Engineer: The site on this DUF721 domain-containing protein from an Ignavibacteria bacterium is largely helical, with hydrophobic side chains scattered among lysines, glutamates and asparagines. How does an antibody Fv cover the greasy parts without stranding the polar ones?

The target sequence is: MSTDIKSLSQILNDVLNKYELNEIVEKNLLIEKFKEVVGEQIAKQVEFKNFEKGILTIEVESSSWKNEIFLLREQIIEKINNAFGKQIVKELKIL

The starting Fv is: VH: EVQLQQSGAELVKPGASVKLSCKASGYTFTDYYMHWVKQRPGRGLEWIGRIDPEDGKTKYNEKFKSKATLTVDKPSSTAYMQLSSLTSEDSAVYYCARIVIDGHARTLYWGQGTTLTVSS VL: QAVVTQESALTTSPGETVTLTCRSSTGAIENGHFANWVQEKPDHLFTGLIGGTSNRVPGVPARFSGSLIGNKAALTITGAQTEDEAIYFCALLQNPHWVFGGGTKLTVL

Modelled complex:
Amino acid sequence: MSTDIKSLSQILNDVLNKYELNEIVEKNLLIEKFKEVVGEQIAKQVEFKNFEKGILTIEVESSSWKNEIFLLREQIIEKINNAFGKQIVKELKIL
Amino acid sequence: EVQLQQSGAELVKPGASVKLSCKASGYTFTDYYMHWVKQRPGRGLEWIGRIDPEDGKTKYNEKFKSKATLTVDKPSSTAYMQLSSLTSEDSAVYYCARIVIDGHARTLYWGQGTTLTVSS
Amino acid sequence: QAVVTQESALTTSPGETVTLTCRSSTGAIENGHFANWVQEKPDHLFTGLIGGTSNRVPGVPARFSGSLIGNKAALTITGAQTEDEAIYFCALLQNPHWVFGGGTKLTVL
């Protein structure tokens, strides 16, 4: 038994970054954190469309929920970024 | 291994300013926010603010906006907090911390703290 | 401004299970508050235990677990040990601020 088991997580993370697989993992974590931030009621109204270069794109069918999410967009972005401990989302685009 | 090494204890007079430092190692300094926290006996912990080392942008607790100024030096991987117009209420232990909330890797690392005593 | 409240002190014995709670003045604690638990031992030694409600920091003993119970965040120590005698703080994200509780002093006799 060695510390190599603990470093395996680091090695796997380095491989994910090298082959751009980290974006897929990060996107799934981002969607999870978004749902936690806004809660179930709002999360049900949202369809995730894309996340690329810091731009998170969502679609909201309800006009009233779209307006509500738009008014809260900066708070949502800040909460997500605090959860990740870095600026991962730069802009929330609402379709 | 993530380490946050803070500067040594400070004894200062009321009305002065002080600049505390926090040197980060074991990770890419610019990848994560750096937070600052105040601890006074019997008063618990108070979040002061955070800085993004990548672009220097800050967020402050409203209580500390006129008291604290957060900066970074990227080449040395060092975060700084300047406290101005010191009073006895500023006597405390101050921590830098990396706060990350993900379910898969690293969450919380704290510096060892810097004791600030404001005394005439 | 949110106030985060914790028990001021709890006493337990080695081998017992103890649960520390964390309450917000603004209402029920939810996953979006990203409740964190931090241990302070003598000489200002802080160790992160739990992040994001229930996520144990790597290297933290398995006897520490985090959860939401009712409207509160909870830290449960299953089989407390004498070295667990410490002060435990919870912190909630009340955007853009992190708000800390007053801390719970746990005594293990």

Analyst: Every structure and every gain, loss or tie here is an estimate from computation, not a measurement. Numbering runs sequentially along each chain. Antibody residues are marked VH or VL, and the rest are the target's. Each variant is compared with the template, the best design so far.

Engineer: VL Asn31 in CDR-L1 rests on Glu36, while VL Asn95 in CDR-L3 lies against Glu78 and Lys79 and hydrogen-bonds to Asn82. What do VL Asn31Pro and Asn95Ala do together?

Analyst: They give a far better predicted binder, which becomes the template. Both new residues keep the packing, though the Asn82 bond goes. VH Tyr32 gains Gly85, and VH Asp102 gains Phe84 and a backbone bond to Ala83. Proline may stiffen its loop and alanine may ease the fit, but their shares are inseparable.

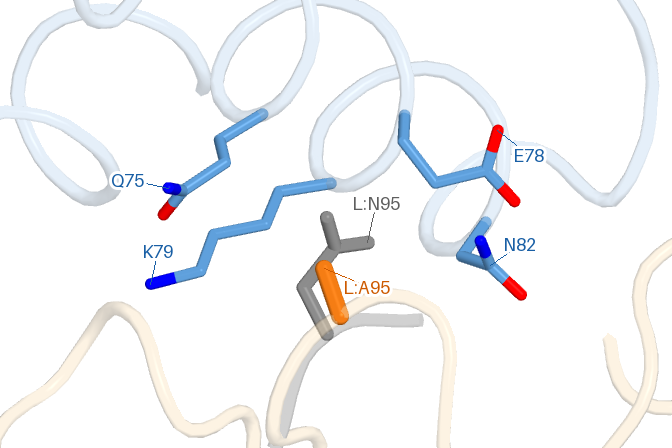
VL Asn95Ala near Glu78, Lys79 and Asn82, with the old side chain gray, the new one orange and target residues blue. Only one of the repeated predictions is pictured each time, with dashes for its possible hydrogen bonds; the text goes by what most predictions agree on, which may be fewer bonds.

Engineer: VH Val100 in CDR-H3 sits against Phe84. What about Val100Leu?

Analyst: The result is a much poorer predicted binder. Leucine only grazes Phe84 and Gly85, VH Ile101 loses its backbone bond to Ala83, and VH Tyr32 leaves Gly85 and Lys86. The longer side chain probably displaces the loop.

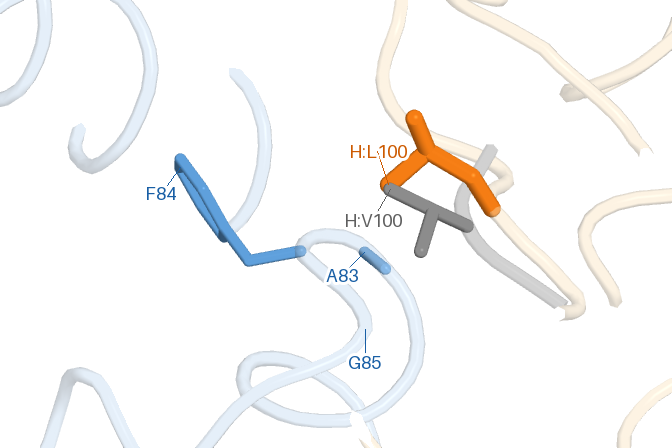
VH Val100Leu beside Ala83, Phe84 and Gly85.

Engineer: And VL Leu93Thr, where the CDR-L3 leucine contacts Lys79 and Asn82?

Analyst: That is a poorer predicted binder. Threonine hydrogen-bonds to Asn82 but gives up the packing, and VH contacts with Glu78, Asn81 and Gly85 disappear. The gains apparently do not cover those losses.

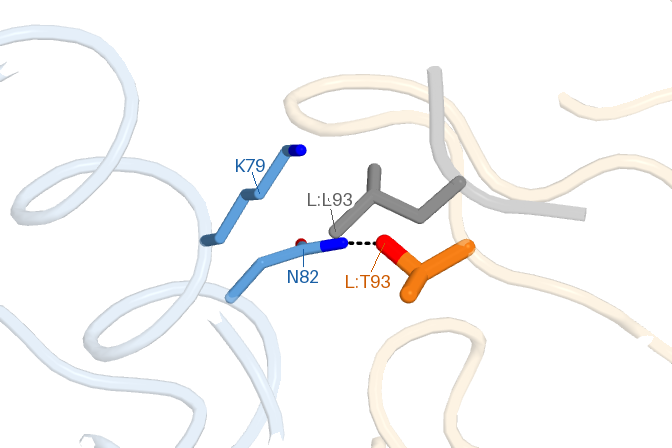
VL Leu93Thr with Lys79 and Asn82.

Engineer: VH Tyr33 in CDR-H1 covers Asn81, Gly85 and Lys86, with a backbone bond to Gly85. VL Phe34 in CDR-L1 covers Lys33, Val37, Lys79 and Ala83. How do VH Tyr33Ser and VL Phe34Val fare?

Analyst: The pair makes a far poorer predicted binder, with no reliable placement on the target. Two broad rings are gone at once, and the small replacements probably cannot cover the same surface.

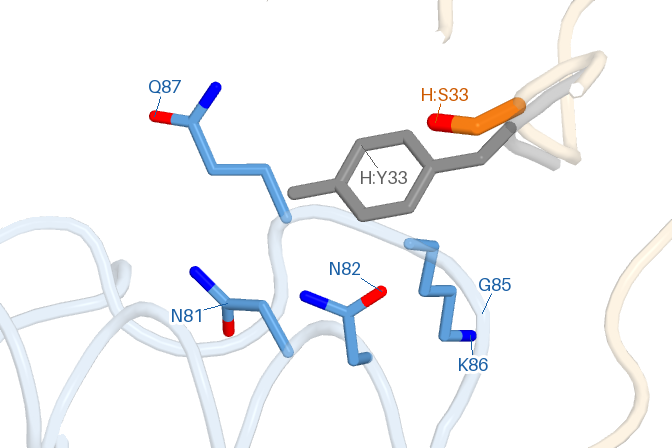
VH Tyr33Ser laid onto the earlier pose, near Asn81, Gly85 and Lys86.

Engineer: VH Arg50 in CDR-H2 forms a salt bridge with Glu78. Suppose Arg50Lys comes with VL Phe34Trp and Ala95His, at the ring on Val37 and the alanine on Glu78 and Lys79?

Analyst: This is a much poorer predicted binder, and its docking is uncertain. Lysine keeps the charge but shortens the reach, while the larger rings could crowd the helices. Any of them might be responsible.

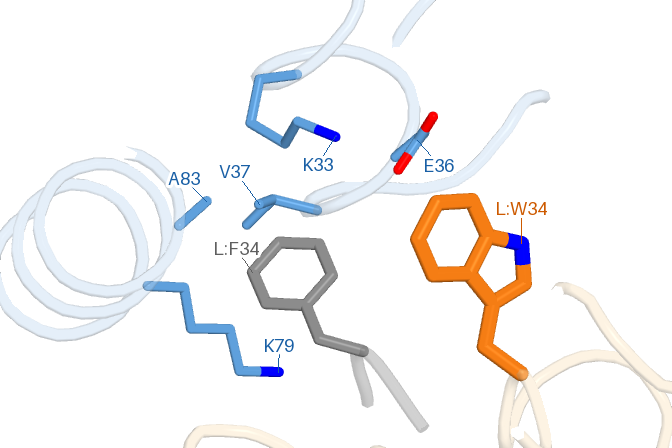
VL Phe34Trp laid onto the earlier pose, near Lys33, Val37 and Ala83.

Engineer: VH His35 in CDR-H1 just brushes Asn82. What happens with His35Arg?

Analyst: Alone, it yields a far poorer predicted binder without a dependable pose. This position usually faces the VH–VL junction, where a long, charged side chain may not fit.

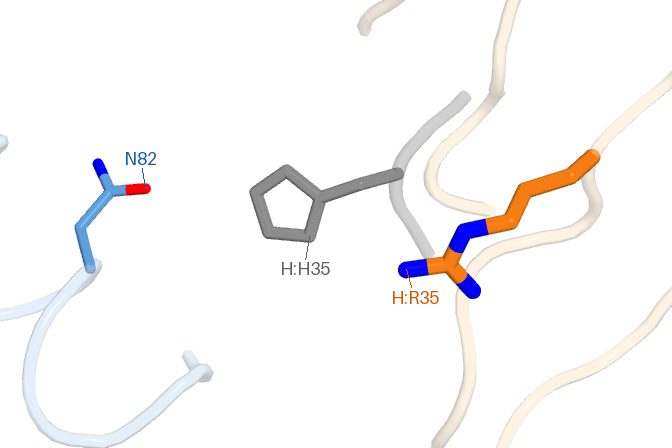
VH His35Arg laid onto the earlier pose, beside Asn82.

Engineer: VH Tyr32 in CDR-H1 leans on Gly85 and Lys86, and VL Gly32 in CDR-L1 lightly meets Glu36, Val37 and Lys79. What of VH Tyr32Glu with VL Gly32Asn?

Analyst: They make a much poorer predicted binder, with no convincing complex. Glutamate could in principle pair with Lys86, but it sacrifices the ring's flat surface. The glycine position may also lack room for a side chain.

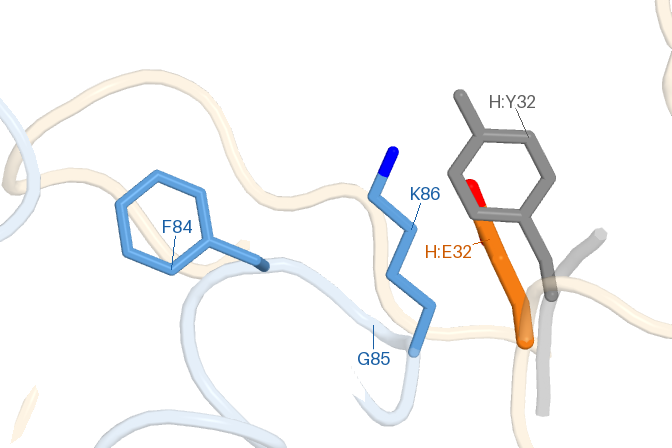
VH Tyr32Glu laid onto the earlier pose, near Phe84, Gly85 and Lys86.

Engineer: Consider VH Asp31His, Lys59Trp and Val100Pro. The CDR-H1 aspartate skims Gly85 and Lys86, the CDR-H2 lysine lies on Glu78, and the valine meets Phe84.

Analyst: That combination is a far poorer predicted binder and cannot be placed reliably. It removes charges that complement nearby target residues, and proline may distort CDR-H3, so the cause is unresolved.

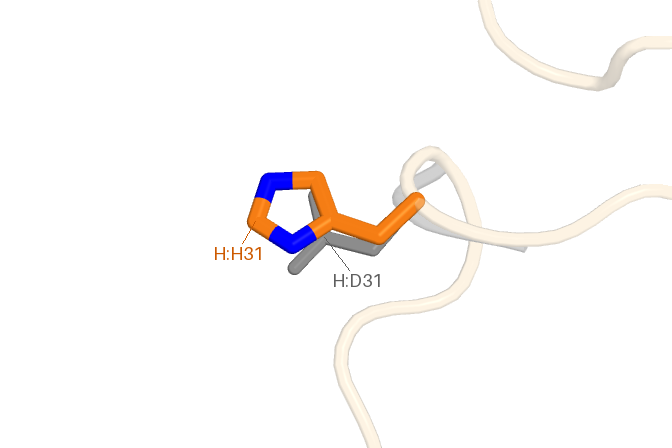
VH Asp31His laid onto the earlier pose, with no target residue close enough to draw.

Engineer: Neither VL Ala28 in CDR-L1 nor VL Gln94 in CDR-L3 touches the target consistently. What do Ala28Ser and Gln94Ala change?

Analyst: The variant is a much poorer predicted binder. The new residues also stay clear of the target, yet VH Tyr32 loses Gly85 and Lys86, and VH Val100 loses Phe84. Direct contacts do not explain this, though altered loop shape might.

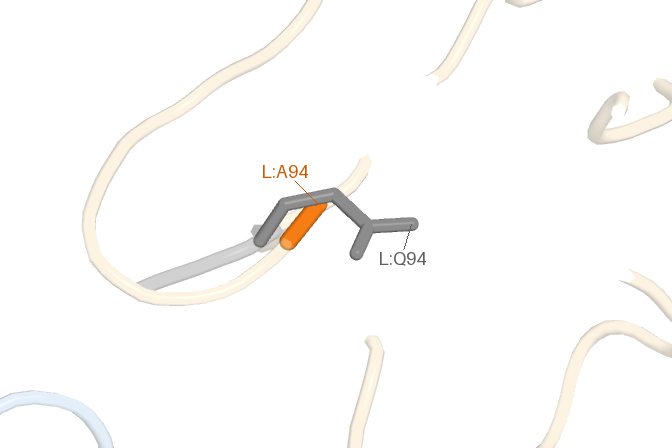
VL Gln94Ala, with the old binder laid onto the new pose and no target residue close enough to draw.

Engineer: VH Ile99 in CDR-H3 grazes Asn82 and Gly85. How about Ile99Ser with VL Phe34Asp, replacing the ring on Lys33, Val37, Lys79 and Ala83?

Analyst: A far poorer predicted binder results, with its position in doubt. Despite the nearby lysines, aspartate seems ill suited to covering Val37 and Ala83, and serine may weaken the base of CDR-H3.

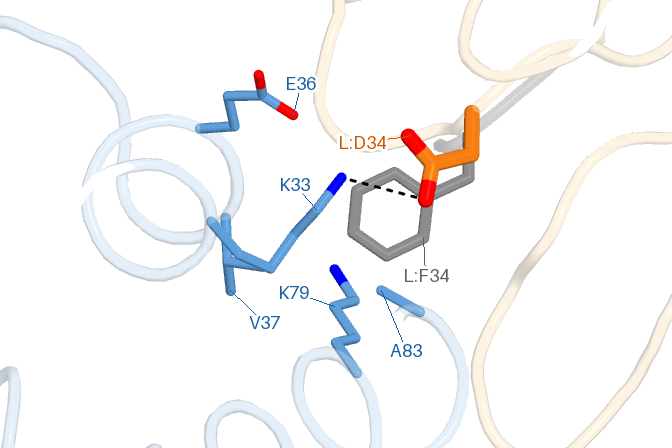
VL Phe34Asp among Lys33, Glu36, Val37, Lys79 and Ala83.

Engineer: VH Arg106 in CDR-H3 has no lasting target contact. What if Arg106Pro accompanies VL Gly32Phe, at the glycine skimming Glu36, Val37 and Lys79?

Analyst: It is a much poorer predicted binder, again lacking a trustworthy pose. Phenylalanine may collide with the helix, or proline may bend CDR-H3 unfavorably.

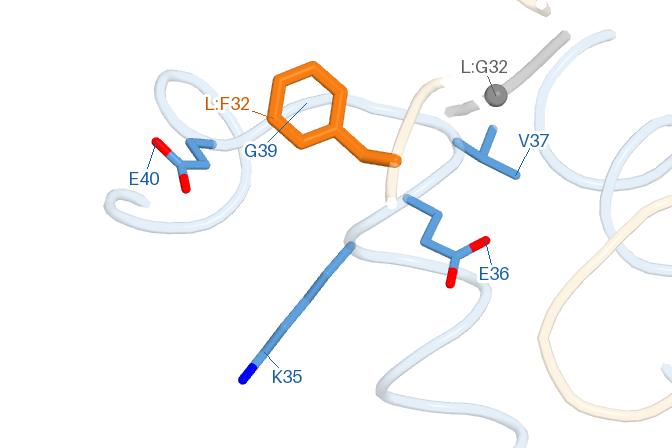
VL Gly32Phe laid onto the earlier pose, near Lys35, Glu36 and Val37.

Engineer: VH Asp102 in CDR-H3 contacts Phe84, forms a salt bridge with Lys33 and bonds to the Ala83 backbone. What about Asp102Pro with VH Tyr32Asp, at the tyrosine on Gly85 and Lys86?

Analyst: Together they give a far poorer predicted binder with no settled placement. Proline has no backbone NH to donate and restricts the loop, while aspartate removes the ring. Either could be costly.

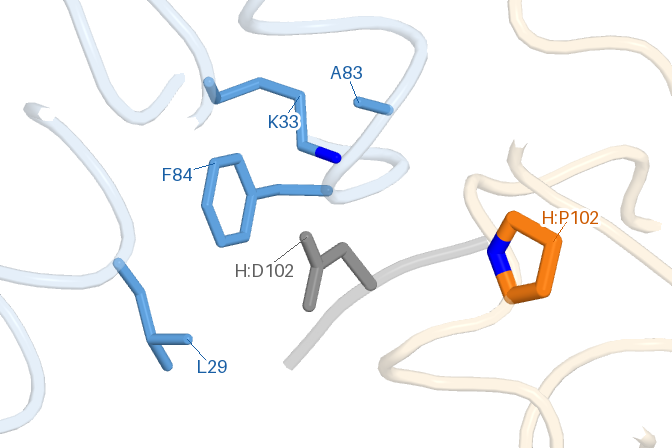
VH Asp102Pro laid onto the earlier pose, near Lys33, Ala83 and Phe84.

Engineer: Take VH Tyr33Phe, at the ring on Asn81, Gly85 and Lys86, with VL Leu93Ser, at the leucine on Lys79 and Asn82.

Analyst: This one is a better predicted binder and takes over as the template. VH Phe33 keeps the Gly85 backbone bond and covers Gly85, Lys86 and Gln87, so the hydroxyl looks dispensable. VL Ser93 hydrogen-bonds to Asn82, which VL Ala95 now touches too. Threonine also bonded to Asn82 and lost ground, so serine's smaller size or the VH mutation may make the difference.

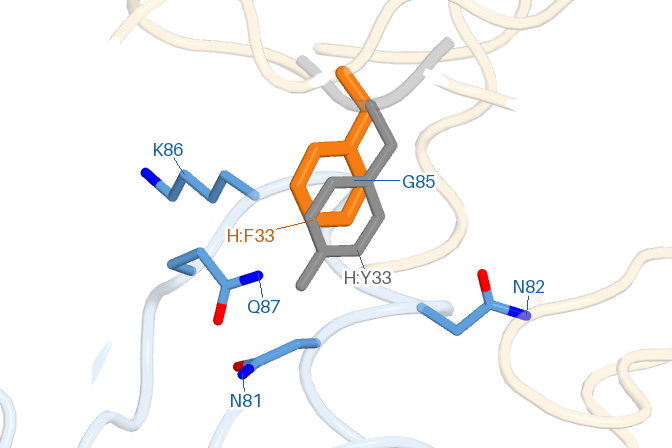
VH Tyr33Phe with Asn81, Gly85, Lys86 and Gln87.

Engineer: VH His104 in CDR-H3 now rests on Leu29, and VL Ala95 on Glu78, Lys79 and Asn82. What follows from VH His104Asp and VL Ala95Asn?

Analyst: A much poorer predicted binder follows. The aspartate lands near Glu26, where like charges probably repel, and the restored asparagine makes only faint contact with Gln75 and Lys79.

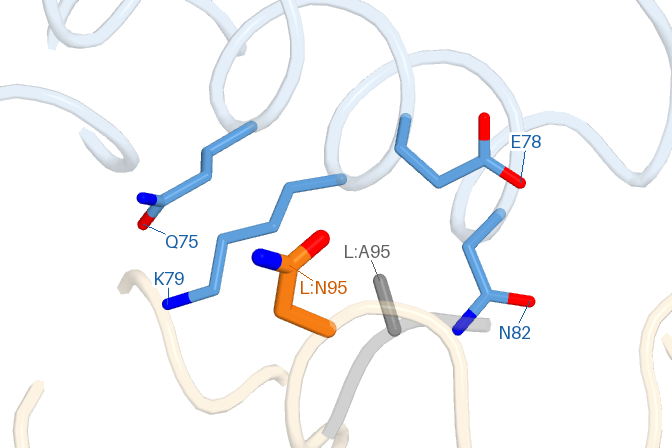
VL Ala95Asn near Gln75, Glu78, Lys79 and Asn82.

Engineer: In this template VH Asp102 touches only Phe84. How does Asp102Ala do?

Analyst: It is a better predicted binder and the new template. Alanine nestles against Lys33, Ala83 and Phe84 and makes the backbone bond to Ala83. VH His104 trades Leu29 for a hydrogen bond to Glu26, and VH Asp55 bonds to Gln87. A methyl likely suits this largely nonpolar spot better than a carboxylate and, unlike proline, leaves the backbone NH available.

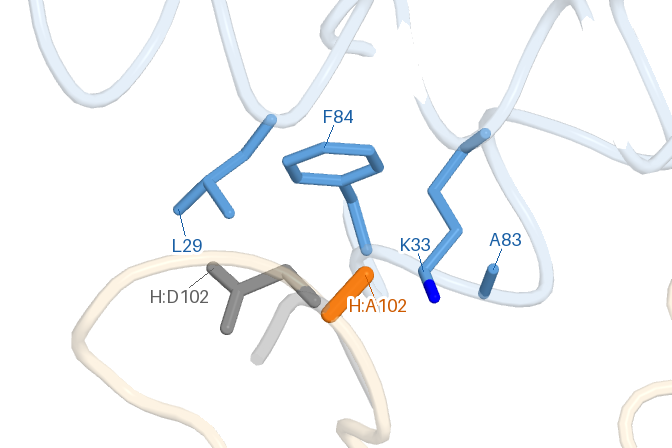
VH Asp102Ala beside Leu29, Lys33, Ala83 and Phe84.

Engineer: VL Glu30 and Ala35, both in CDR-L1, make no regular target contact. And with Glu30Thr and Ala35Pro?

Analyst: The variant is about as good a predicted binder, so the template stays. Neither replacement engages the target, which fits the lack of change.

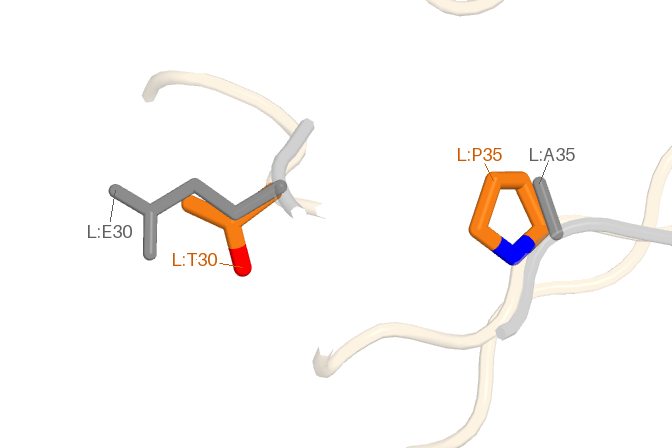
VL Glu30Thr and Ala35Pro, with no target residue close enough to draw.

Engineer: What about VH Ile99Val and Arg106Leu with VL Glu30Thr? The isoleucine grazes Asn82 and Gly85, and the others have no stable contact.

Analyst: They produce a better predicted binder, and all three enter the template. The pose shifts: VH Val99 meets Phe84 and Gly85, VH Leu106 covers Lys33, Ala83 and Phe84, and VH His104 bonds to Glu32. VH Asp52 and Asp55 lose their bonds to Gln87, and VL Thr30 stays out of contact. Extra hydrophobic cover around Phe84 is a plausible reason, though no mutation is isolated.

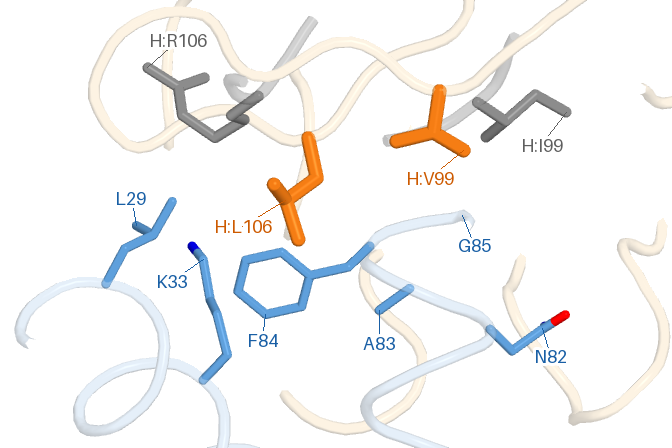
VH Ile99Val and Arg106Leu near Lys33, Ala83, Phe84 and Gly85, with the old binder laid onto the new pose.

Engineer: VH Phe33 spans Gly85, Lys86 and Gln87, and VL Phe34 spans Lys33, Glu36, Val37 and Ala83. What do VH Phe33Tyr and VL Phe34Val give?

Analyst: They give a far poorer predicted binder with no credible pose. Tyrosine was compatible with docking in earlier templates, so suspicion falls mainly on the loss of the VL ring.

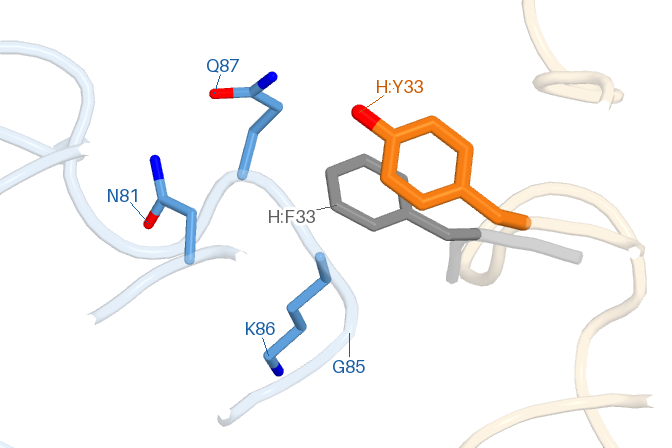
VH Phe33Tyr laid onto the earlier pose, near Gly85, Lys86 and Gln87.

Engineer: Which design comes out best overall?

Analyst: The one carrying VH Tyr33Phe, Ile99Val, Asp102Ala and Arg106Leu with VL Glu30Thr, Asn31Pro, Leu93Ser and Asn95Ala. It is a far better predicted binder than the start, with a confidently modelled interface.

Its sequence is: VH: EVQLQQSGAELVKPGASVKLSCKASGYTFTDYFMHWVKQRPGRGLEWIGRIDPEDGKTKYNEKFKSKATLTVDKPSSTAYMQLSSLTSEDSAVYYCARVVIAGHALTLYWGQGTTLTVSS VL: QAVVTQESALTTSPGETVTLTCRSSTGAITPGHFANWVQEKPDHLFTGLIGGTSNRVPGVPARFSGSLIGNKAALTITGAQTEDEAIYFCALSQAPHWVFGGGTKLTVL

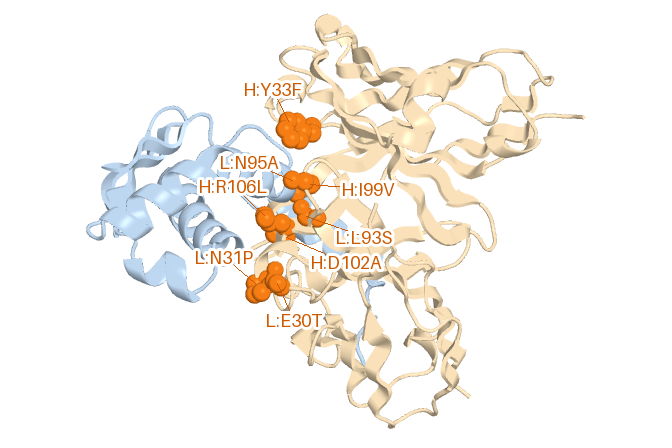
The whole final complex, with the target pale blue, the binder pale orange and side chains that differ from the start as orange spheres.

Engineer: So what does this target want from a binder?

Analyst: The predictions favor aromatic rings at VH positions 32 and 33 along the Gly85–Gln87 loop, and VL Phe34 over Val37 and Ala83. Every variant replacing that VL ring does badly, though always alongside other mutations. In CDR-H3 they favor modest nonpolar side chains: VH Val99, Ile101 and Leu106 around Phe84, VH Val100, which ends up on Leu16, and alanine at VH 102. VL Pro31 and Gly32 fit against Glu36, while small VL Ser93 and Ala95 suit the helix bearing Glu78, Lys79 and Asn82.

They disfavor leucine at VH 100, arginine at VH 35 and threonine at VL 93. Less certainly, since these come in combinations, they argue against proline at VH 100, 102 or 106, acids at VH 32 or 104, and added bulk at VL 32 or 95.